# Changing a nanobody against a bacterial MmcQ/YjbR family DNA-binding protein

The target, a bacterial MmcQ/YjbR family DNA-binding protein: MAIKRRNYDRGAKTIQPSDHLHTVRNLALSLPAVEEGTSYGTPAFRIKGKLLARLLEDGVTLVLRMDYETRDFLMQFDPDVYYITDHYRNAPYVLVRLSAVDPKELLEHLERAWRSCAPKKLLDGYSPSWSFESES

The starting binder, a 120-residue nanobody: QVQLVESGGGVVQPGRSLRLSCAASGFTYSFYGMGWYRQAPGKQRELVASIRSVGGSTNYADSVKGRFTISRDNSKNTMYLQMNSLKPEDTAVYYCAKLVLGPYGAKLYWGQGTQVTVSS

This is the structural model for those sequences.
């Protein structure tokens, strides 16, 4: 069942590091066949062994799978939320500041990452949990 | 159909101001992040300023911080770029841009551009 409700408060001001993990966990595990595990000792979320996202050790930064073009646009448009370090220059991931990202946007990015990795049969059976911004 | 129409460009002396407008139609304007890009002759198109759909957060290129202000009026489906203390280096075609995040990636939609020329 896809998450379509407004279950998270976009206006929440103070979020503790443990709350970030709970937010990411809830959103990631709402996607079909996503499993939680660890990567380098921190929580990680995968589908069929492919990494979608993992927390950094600071508990406030998410490494999130994202194509280079989309990552570049987001870093240009919203550098307070999205960035990379040299480590990720040639890997399809973006760093997300969890204290600054809108949870609805985070779900959309997690779903996009999921679509890039999920087996076809899961894609064929999935209804999006959010509306695309291109609708008018 | 989606349309982005820039206006307000012109020729001005250094130190003067211009205000660019981008009239948007064919989509629900308030849902989208918007931006201004510019392209000087022989250079790559670069982001000048952007404004989010939610909360109105803004971002500026270092070269324009403190001089340019982006804003949006959702009731008029219009984005603005107030350009103060203009320099010859600001000479470029300025483009309105709409950022669309689809299920498989991002795409920018562009206007036709408006020329800004800053010369003594």
């Amino acid at each position: 069942m896809a998450i379509k409700r407004r279950n998270y408060d976009r206006g929440a001001k103070t979020i503790q590091p443990s709350d970030h993990l709970h937010t990411v966990r809830n959103l990631a595990l709402s996607l079909p066949a996503v499993e939680e595990g660890t990567s380098y000792g921190t929580p990680a979320f995968r589908i069929k062994g492919k990494l979608l996202a993992r927390l950094l050790e600071d508990g406030v930064t998410l490494v999130l799978r994202m194509d280079y073009e989309t990552r570049d646009f987001l870093m240009q448009f919203d550098p307070d939320v999205y960035y990379i370090t040299d480590h990720y220059r040639n890997a399809p991931y973006v760093l997300v500041r969890l204290s600054a990202v809108d949870p609805k946007e985070l779900l959309e990015h997690l779903e996009r990452a999921w679509r890039s990795c999920a087996p076809k049969k899961l894609l064929d059976g999935y209804s999006p949990s959010w509306s695309f911004e291109s609708e008018s | 159909q989606v349309q982005l129409v820039e206006s307000g460009g012109g020729v001005v002396q250094p130190g003067r101001s211009l205000r660019l407008s981008c009239a948007a139609s064919g989509f629900t304007y308030s849902f989208y992040g918007m931006g201004w890009y510019r392209q000087a002759p022989g250079k790559q198109r670069e982001l000048v300023a952007s404004i989010r759909s939610v909360g109105g957060s803004t971002n500026y290129a270092d070269s324009v911080k403190g001089r340019f202000t982006i804003s949006r009026d959702n009731s008029k489906n219009t984005m603005y770029l107030q350009m103060n203390s203009l320099k010859p280096e600001d000479t470029a075609v300025y483009y309105c841009a709409k950022l669309v995040l689809g299920p498989y990636g991002a795409k920018l939609y562009w206007g036709q551009g408006t020329q800004v020329t800053v010369s003594s």

The site combined a hydrophobic helical patch (target Phe73, Leu74 and Phe77) with charged neighbors (target Asp78, Glu105, Arg112 and Arg115). The nanobody met it with its binding loops, the CDRs, and part of its framework. Numbering is sequential along each chain and follows no antibody scheme.

All structures and effects on binding were computed, not measured. Each variant changed binder residues in the working design, the best one up to that point.

## Pro103Gly and Ala106Ser

With Pro103Gly and Ala106Ser in CDR3, predicted binding worsened greatly. Pro103 had rested against target Arg115 and Phe132, and Ala106 against target Thr70 and Phe73. No reliable complex emerged. A floppier loop or a polar group beside an aromatic ring could have been responsible, and neither change was kept.

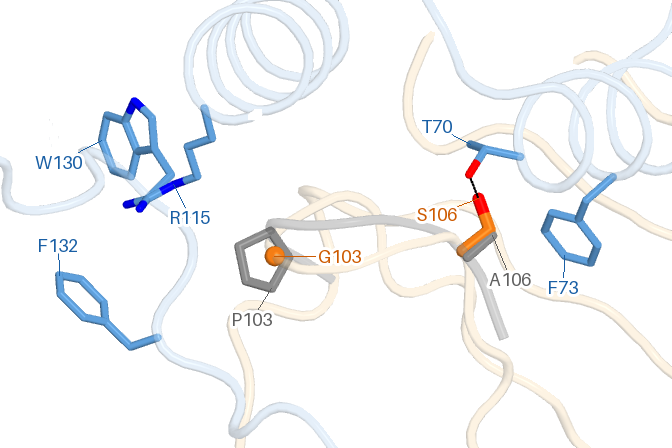
Pro103Gly and Ala106Ser, with old side chains gray, new ones orange, and target Thr70, Phe73, Arg115 and Phe132 blue. Here and below, any dashes link polar atoms that lie close in one sampled model; only those that persist from model to model count as bonds in the text.

## Arg52Ile and Ala106Arg

Arg52Ile in CDR2 and Ala106Arg in CDR3 amounted to a large downgrade in predicted binding. Arg52 had formed salt bridges with target Asp78 and Glu105, which isoleucine cannot do, and arginine may have been too bulky for Ala106's place beside target Phe73. The modelled pose was too uncertain to check either idea.

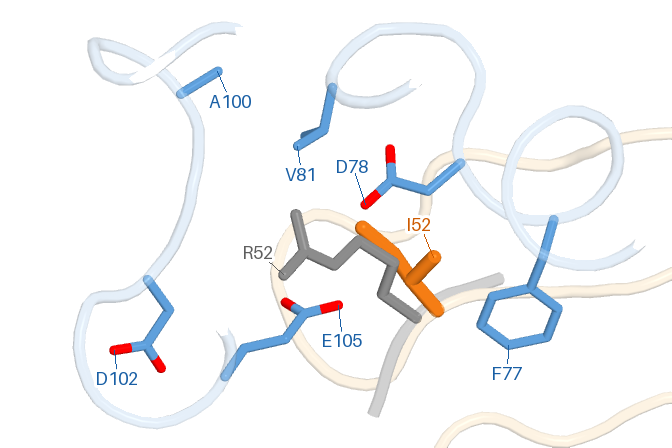
Arg52Ile near target Phe77, Asp78 and Glu105.

## Leu99Phe and Leu108Tyr

When Leu99Phe and Leu108Tyr entered CDR3, predicted binding declined. Both rings still met target Phe73, as the leucines had, but position 99 lost target Phe77. Flat, rigid rings may have fitted this patch less well than leucines, and the starting design stayed.

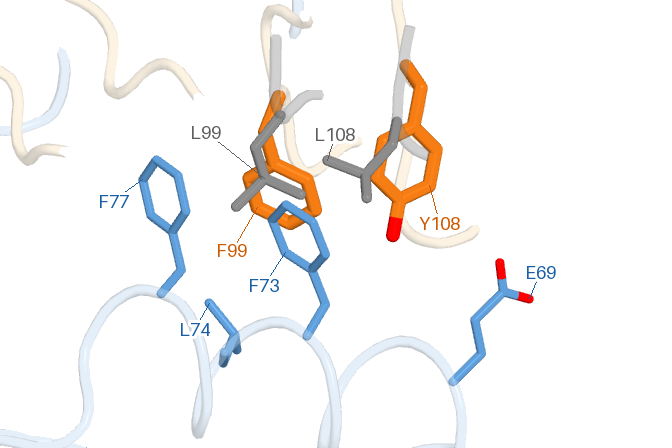
Leu99Phe and Leu108Tyr with target Phe73, Leu74 and Phe77.

## Tyr104Asp

Relative to the working design, Tyr104Asp in CDR3 seemed to favor complex formation in the models. The tyrosine had only grazed target Asp67, Arg112 and Arg115, and the aspartate merely brushed target Thr70. Elsewhere, binder Leu101 moved from target Leu74 to His109. A negative charge may have suited the nearby arginines, although no salt bridge appeared. Asp104 was carried forward.

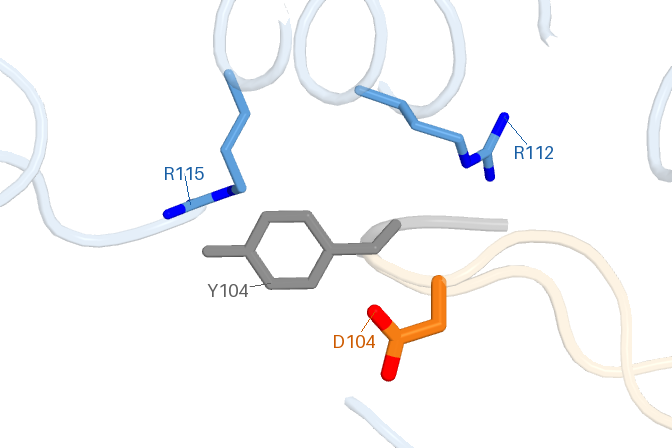
Tyr104Asp with target Arg112 and Arg115.

## Arg52Gly and Gly102Leu

With Arg52Gly in CDR2 and Gly102Leu in CDR3, the binder ranked below the working design in predicted binding. Glycine gave up Arg52's salt bridge to target Asp78 and hydrogen bond to the target Ala100 backbone, and the binder shifted. Position 102 kept its backbone hydrogen bond to target Arg112. The pair was dropped.

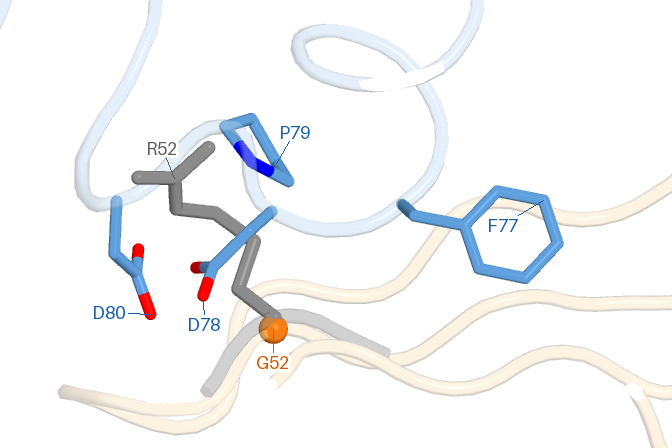
Arg52Gly near target Phe77, Asp78, Pro79 and Asp80, with the old binder overlaid on the new pose.

## Gly102Leu

Gly102Leu alone left the predicted hold on the target far looser. The backbone hydrogen bond to target Arg112 gave way to a glancing contact. Glycine allows backbone shapes that leucine resists, so the loop in this working design may have struggled to present that bond.

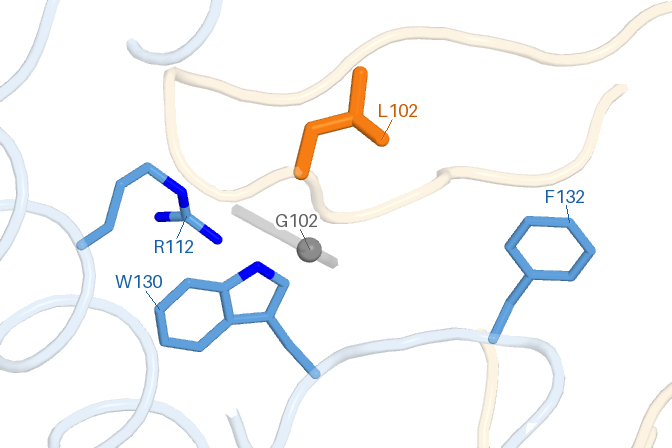
Gly102Leu with target Arg112, Trp130 and Phe132.

## Arg52Gly and Ser57Thr

For the CDR2 pair Arg52Gly and Ser57Thr, computed binding worsened. Thr57 kept serine's hydrogen bond to target Asp80, added one through its backbone and leaned on target Pro79. However, the salt bridge to target Asp78 vanished and the binder moved again, losses that apparently outweighed the gains.

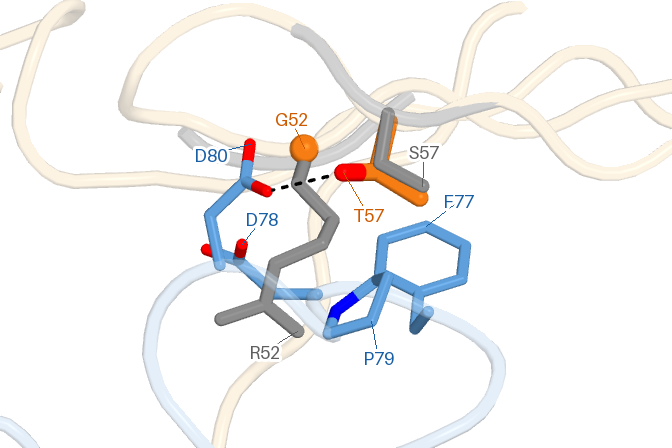
Arg52Gly and Ser57Thr near target Asp78, Pro79 and Asp80, with the old binder overlaid on the new pose.

## Leu101Ile and Ala106Ser

Leu101Ile and Ala106Ser in CDR3 were a severe downgrade to predicted binding. Leu101 had lain against target Glu105 and His109, and Ala106 against target Phe73. The variant could not be placed reliably, so its contacts offered no explanation. Both variants containing Ser106 fared badly, but neither isolated it.

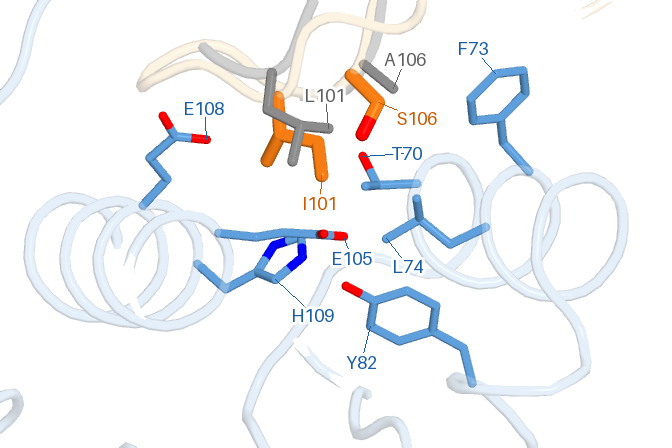
Leu101Ile and Ala106Ser with target Phe73, Glu105 and His109.

## Gly33Ala and Lys98Asn

When Gly33Ala in CDR1 and Lys98Asn in CDR3 were introduced, predicted binding improved. Alanine's methyl group settled against target Phe77, which glycine had scarcely reached, while neither residue at 98 made a lasting contact. The pose shifted, and binder Tyr32 gained packing against target Leu74 and a hydrogen bond to target Asp78. Both changes joined the working design.

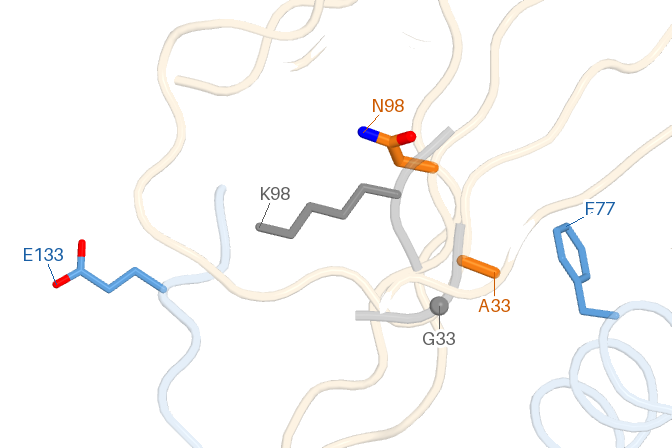
Gly33Ala and Lys98Asn with target Phe77 and Glu133.

## Arg52Ile and Asn59Ile

Arg52Ile and Asn59Ile in CDR2 seemed to leave modelled complex formation about the same. Ile52 lay against target Asp78 without arginine's salt bridges, while Ile59 kept the contact with target Pro79 and added target Phe77. Extra hydrophobic contact in a shifted pose may have offset the lost charge pairing. The pair was not adopted.

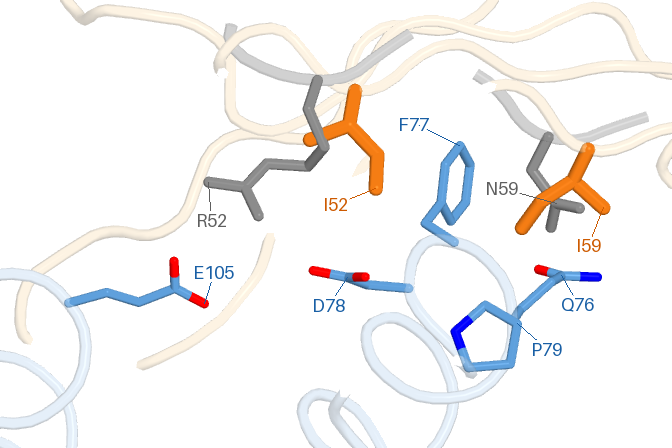
Arg52Ile and Asn59Ile with target Phe77, Asp78, Pro79 and Glu105.

## Ala33Gly

With the reversion Ala33Gly, the binder ranked far below the working design in predicted binding. Position 33 again hardly reached target Phe77, the pose moved, and binder Tyr32 lost its packing on target Leu74 and its hydrogen bond to target Asp78. Because Asn98 remained, this variant isolated the value of the methyl group, which probably helped seat CDR1.

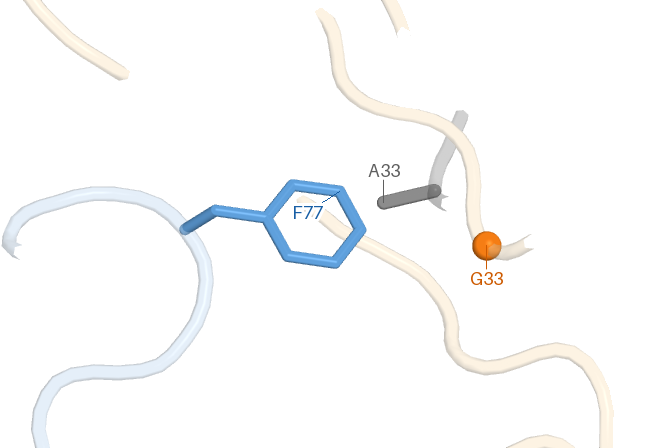
Ala33Gly beside target Phe77.

## Leu99Tyr and Leu108Pro

Leu99Tyr and Leu108Pro in CDR3 left the predicted hold looser. Both leucines had covered target Phe73 and Phe77. Tyr99 kept those contacts and added hydrogen bonds to target Asp78 and Glu105, but Pro108 lost target Phe77, and binder Tyr32 lost its bond to Asp78 as the pose shifted. The new bonds may have come at the expense of a better overall fit.

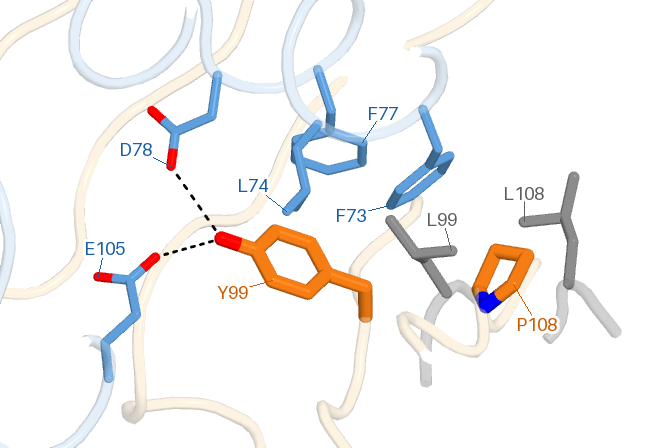
Leu99Tyr and Leu108Pro with target Phe73, Phe77, Asp78 and Glu105.

## Tyr32Leu and Arg52Gly

For Tyr32Leu in CDR1 with Arg52Gly in CDR2, computed binding worsened sharply. Target Asp78 and Glu105 had accepted hydrogen bonds from Tyr32 and formed salt bridges with Arg52. Neither replacement has a side chain that can partner an acid, which plausibly explains why no dependable pose was found.

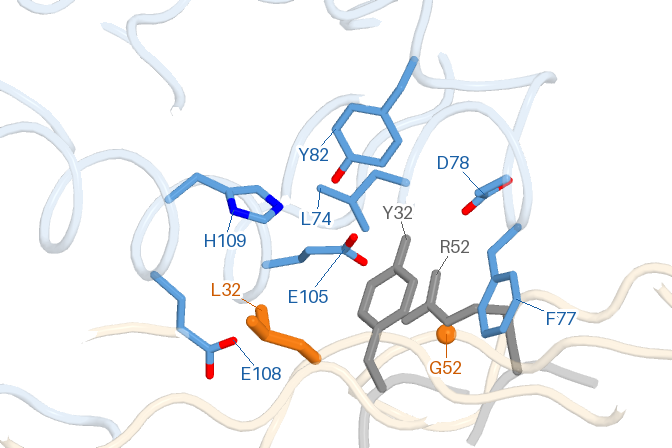
Tyr32Leu and Arg52Gly with target Leu74, Asp78 and Glu105.

## Ser50Ile and Asn59Val

Ser50Ile and Asn59Val in CDR2 were a large downgrade to expected binding. Ile50 kept serine's contact with target Phe77 and added target Gln76, but Val59 lost target Pro79, and binder Leu47 lost target Phe77. The larger residue at 50 may have crowded its framework neighbor, though neither change was tested alone.

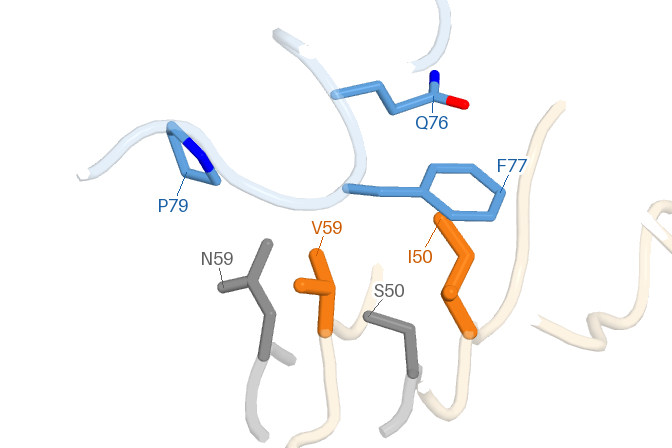
Ser50Ile and Asn59Val with target Gln76, Phe77 and Pro79.

## Tyr29Trp and Gly102Leu

When Tyr29Trp in CDR1 and Gly102Leu in CDR3 were introduced, predicted binding improved. Tyr29 had touched target Phe132 and Glu133, whereas Trp29 found no steady partner, and Leu102 simply retained the backbone bond to target Arg112. These contacts did not explain the gain. Leu102 alone had been very costly earlier, so its effect probably depended on Trp29 or on the changes adopted since. Both were carried forward.

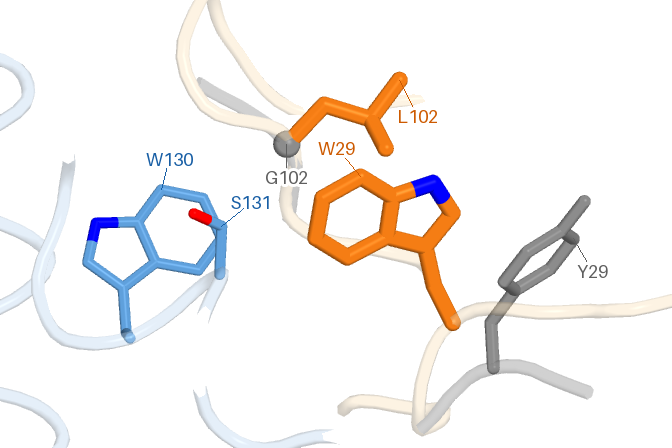
Tyr29Trp and Gly102Leu near target Trp130 and Ser131, with the old binder overlaid on the new pose.

## Asn98Lys and Lys107Tyr

Relative to the working design, Asn98Lys and Lys107Tyr in CDR3 seemed to disfavor modelled complex formation. Neither old residue had a stable target contact. Lys98 formed a salt bridge with target Glu133 and Tyr107 skimmed target Phe73, but binder Tyr32 slid away from target Leu74 and Asp78. That displacement may have cost more than the salt bridge supplied.

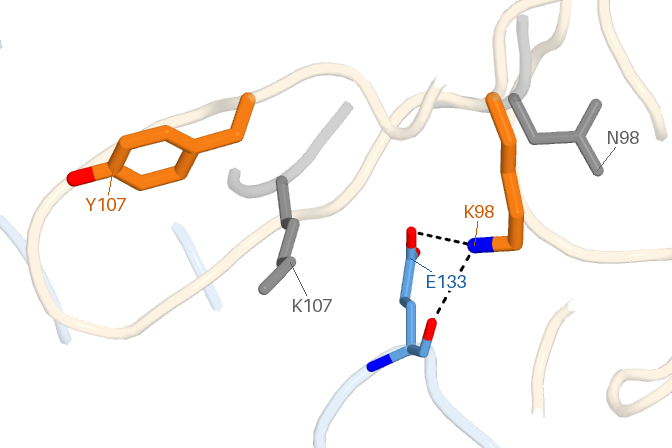
Asn98Lys and Lys107Tyr with target Glu133, with the old binder overlaid on the new pose.

## Leu99Ile and Leu101Trp

With Leu99Ile and Leu101Trp in CDR3, predicted binding fell far below that of the working design. Leu99 had nestled against target Phe73 and Phe77, and Leu101 against target Leu74. Branching nearer the backbone at 99 or a bulky ring at 101 could have spoiled this fit, but there was no trustworthy pose to inspect.

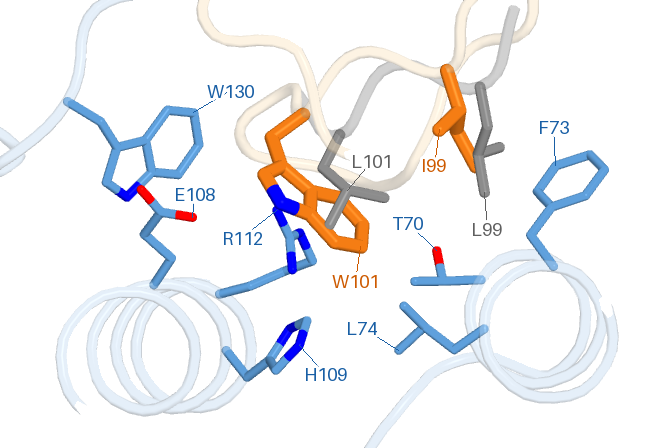
Leu99Ile and Leu101Trp with target Phe73, Leu74 and His109.

## The final design

The best design carried Tyr29Trp, Gly33Ala, Lys98Asn, Gly102Leu and Tyr104Asp. Its predicted binding was far better than that of the start, and its interface was modelled with confidence.

Its sequence: QVQLVESGGGVVQPGRSLRLSCAASGFTWSFYAMGWYRQAPGKQRELVASIRSVGGSTNYADSVKGRFTISRDNSKNTMYLQMNSLKPEDTAVYYCANLVLLPDGAKLYWGQGTQVTVSS

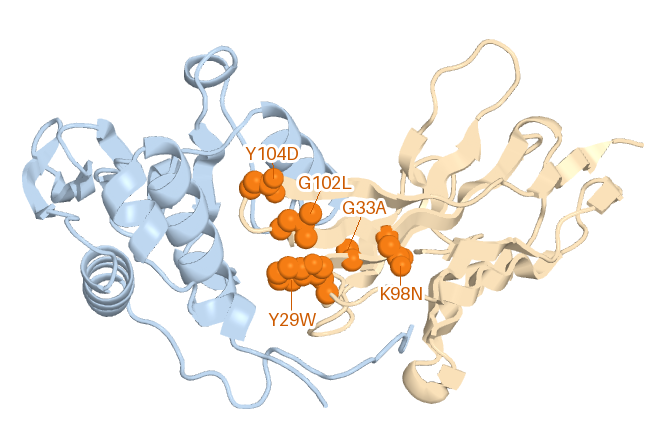
The whole final complex, with the target pale blue, the binder pale orange and side chains that differ from the start as orange spheres.

## What this target wants from a binder

The predictions favored a close hydrophobic fit around target Phe73, Leu74 and Phe77. Binder leucines at 99, 101 and 108 and alanines at 33 and 106 supplied it, supported by Tyr37, Leu47 and a small Ser50. Ala33 had the most direct evidence, since its reversion was tested alone.

They also favored polar partners for target Asp78 and Glu105: a hydrogen-bonding tyrosine at binder position 32 and an arginine at 52, although isoleucines at 52 and 59 together did about as well. Backbone hydrogen bonds from binder positions 102 and 106 tied CDR3 to target Arg112 and Thr70, and aspartate was preferred to tyrosine at 104.

The predictions argued against glycine at binder position 33 and, on the evidence of paired changes only, against glycine at 52, extra bulk at 50 and replacing Ala106 or the leucines at 99, 101 and 108. Leucine at 102 was favored only alongside Trp29, Ala33 and Asn98. New polar contacts brought no predicted benefit when binder Tyr32 was drawn away from target Leu74 and Asp78.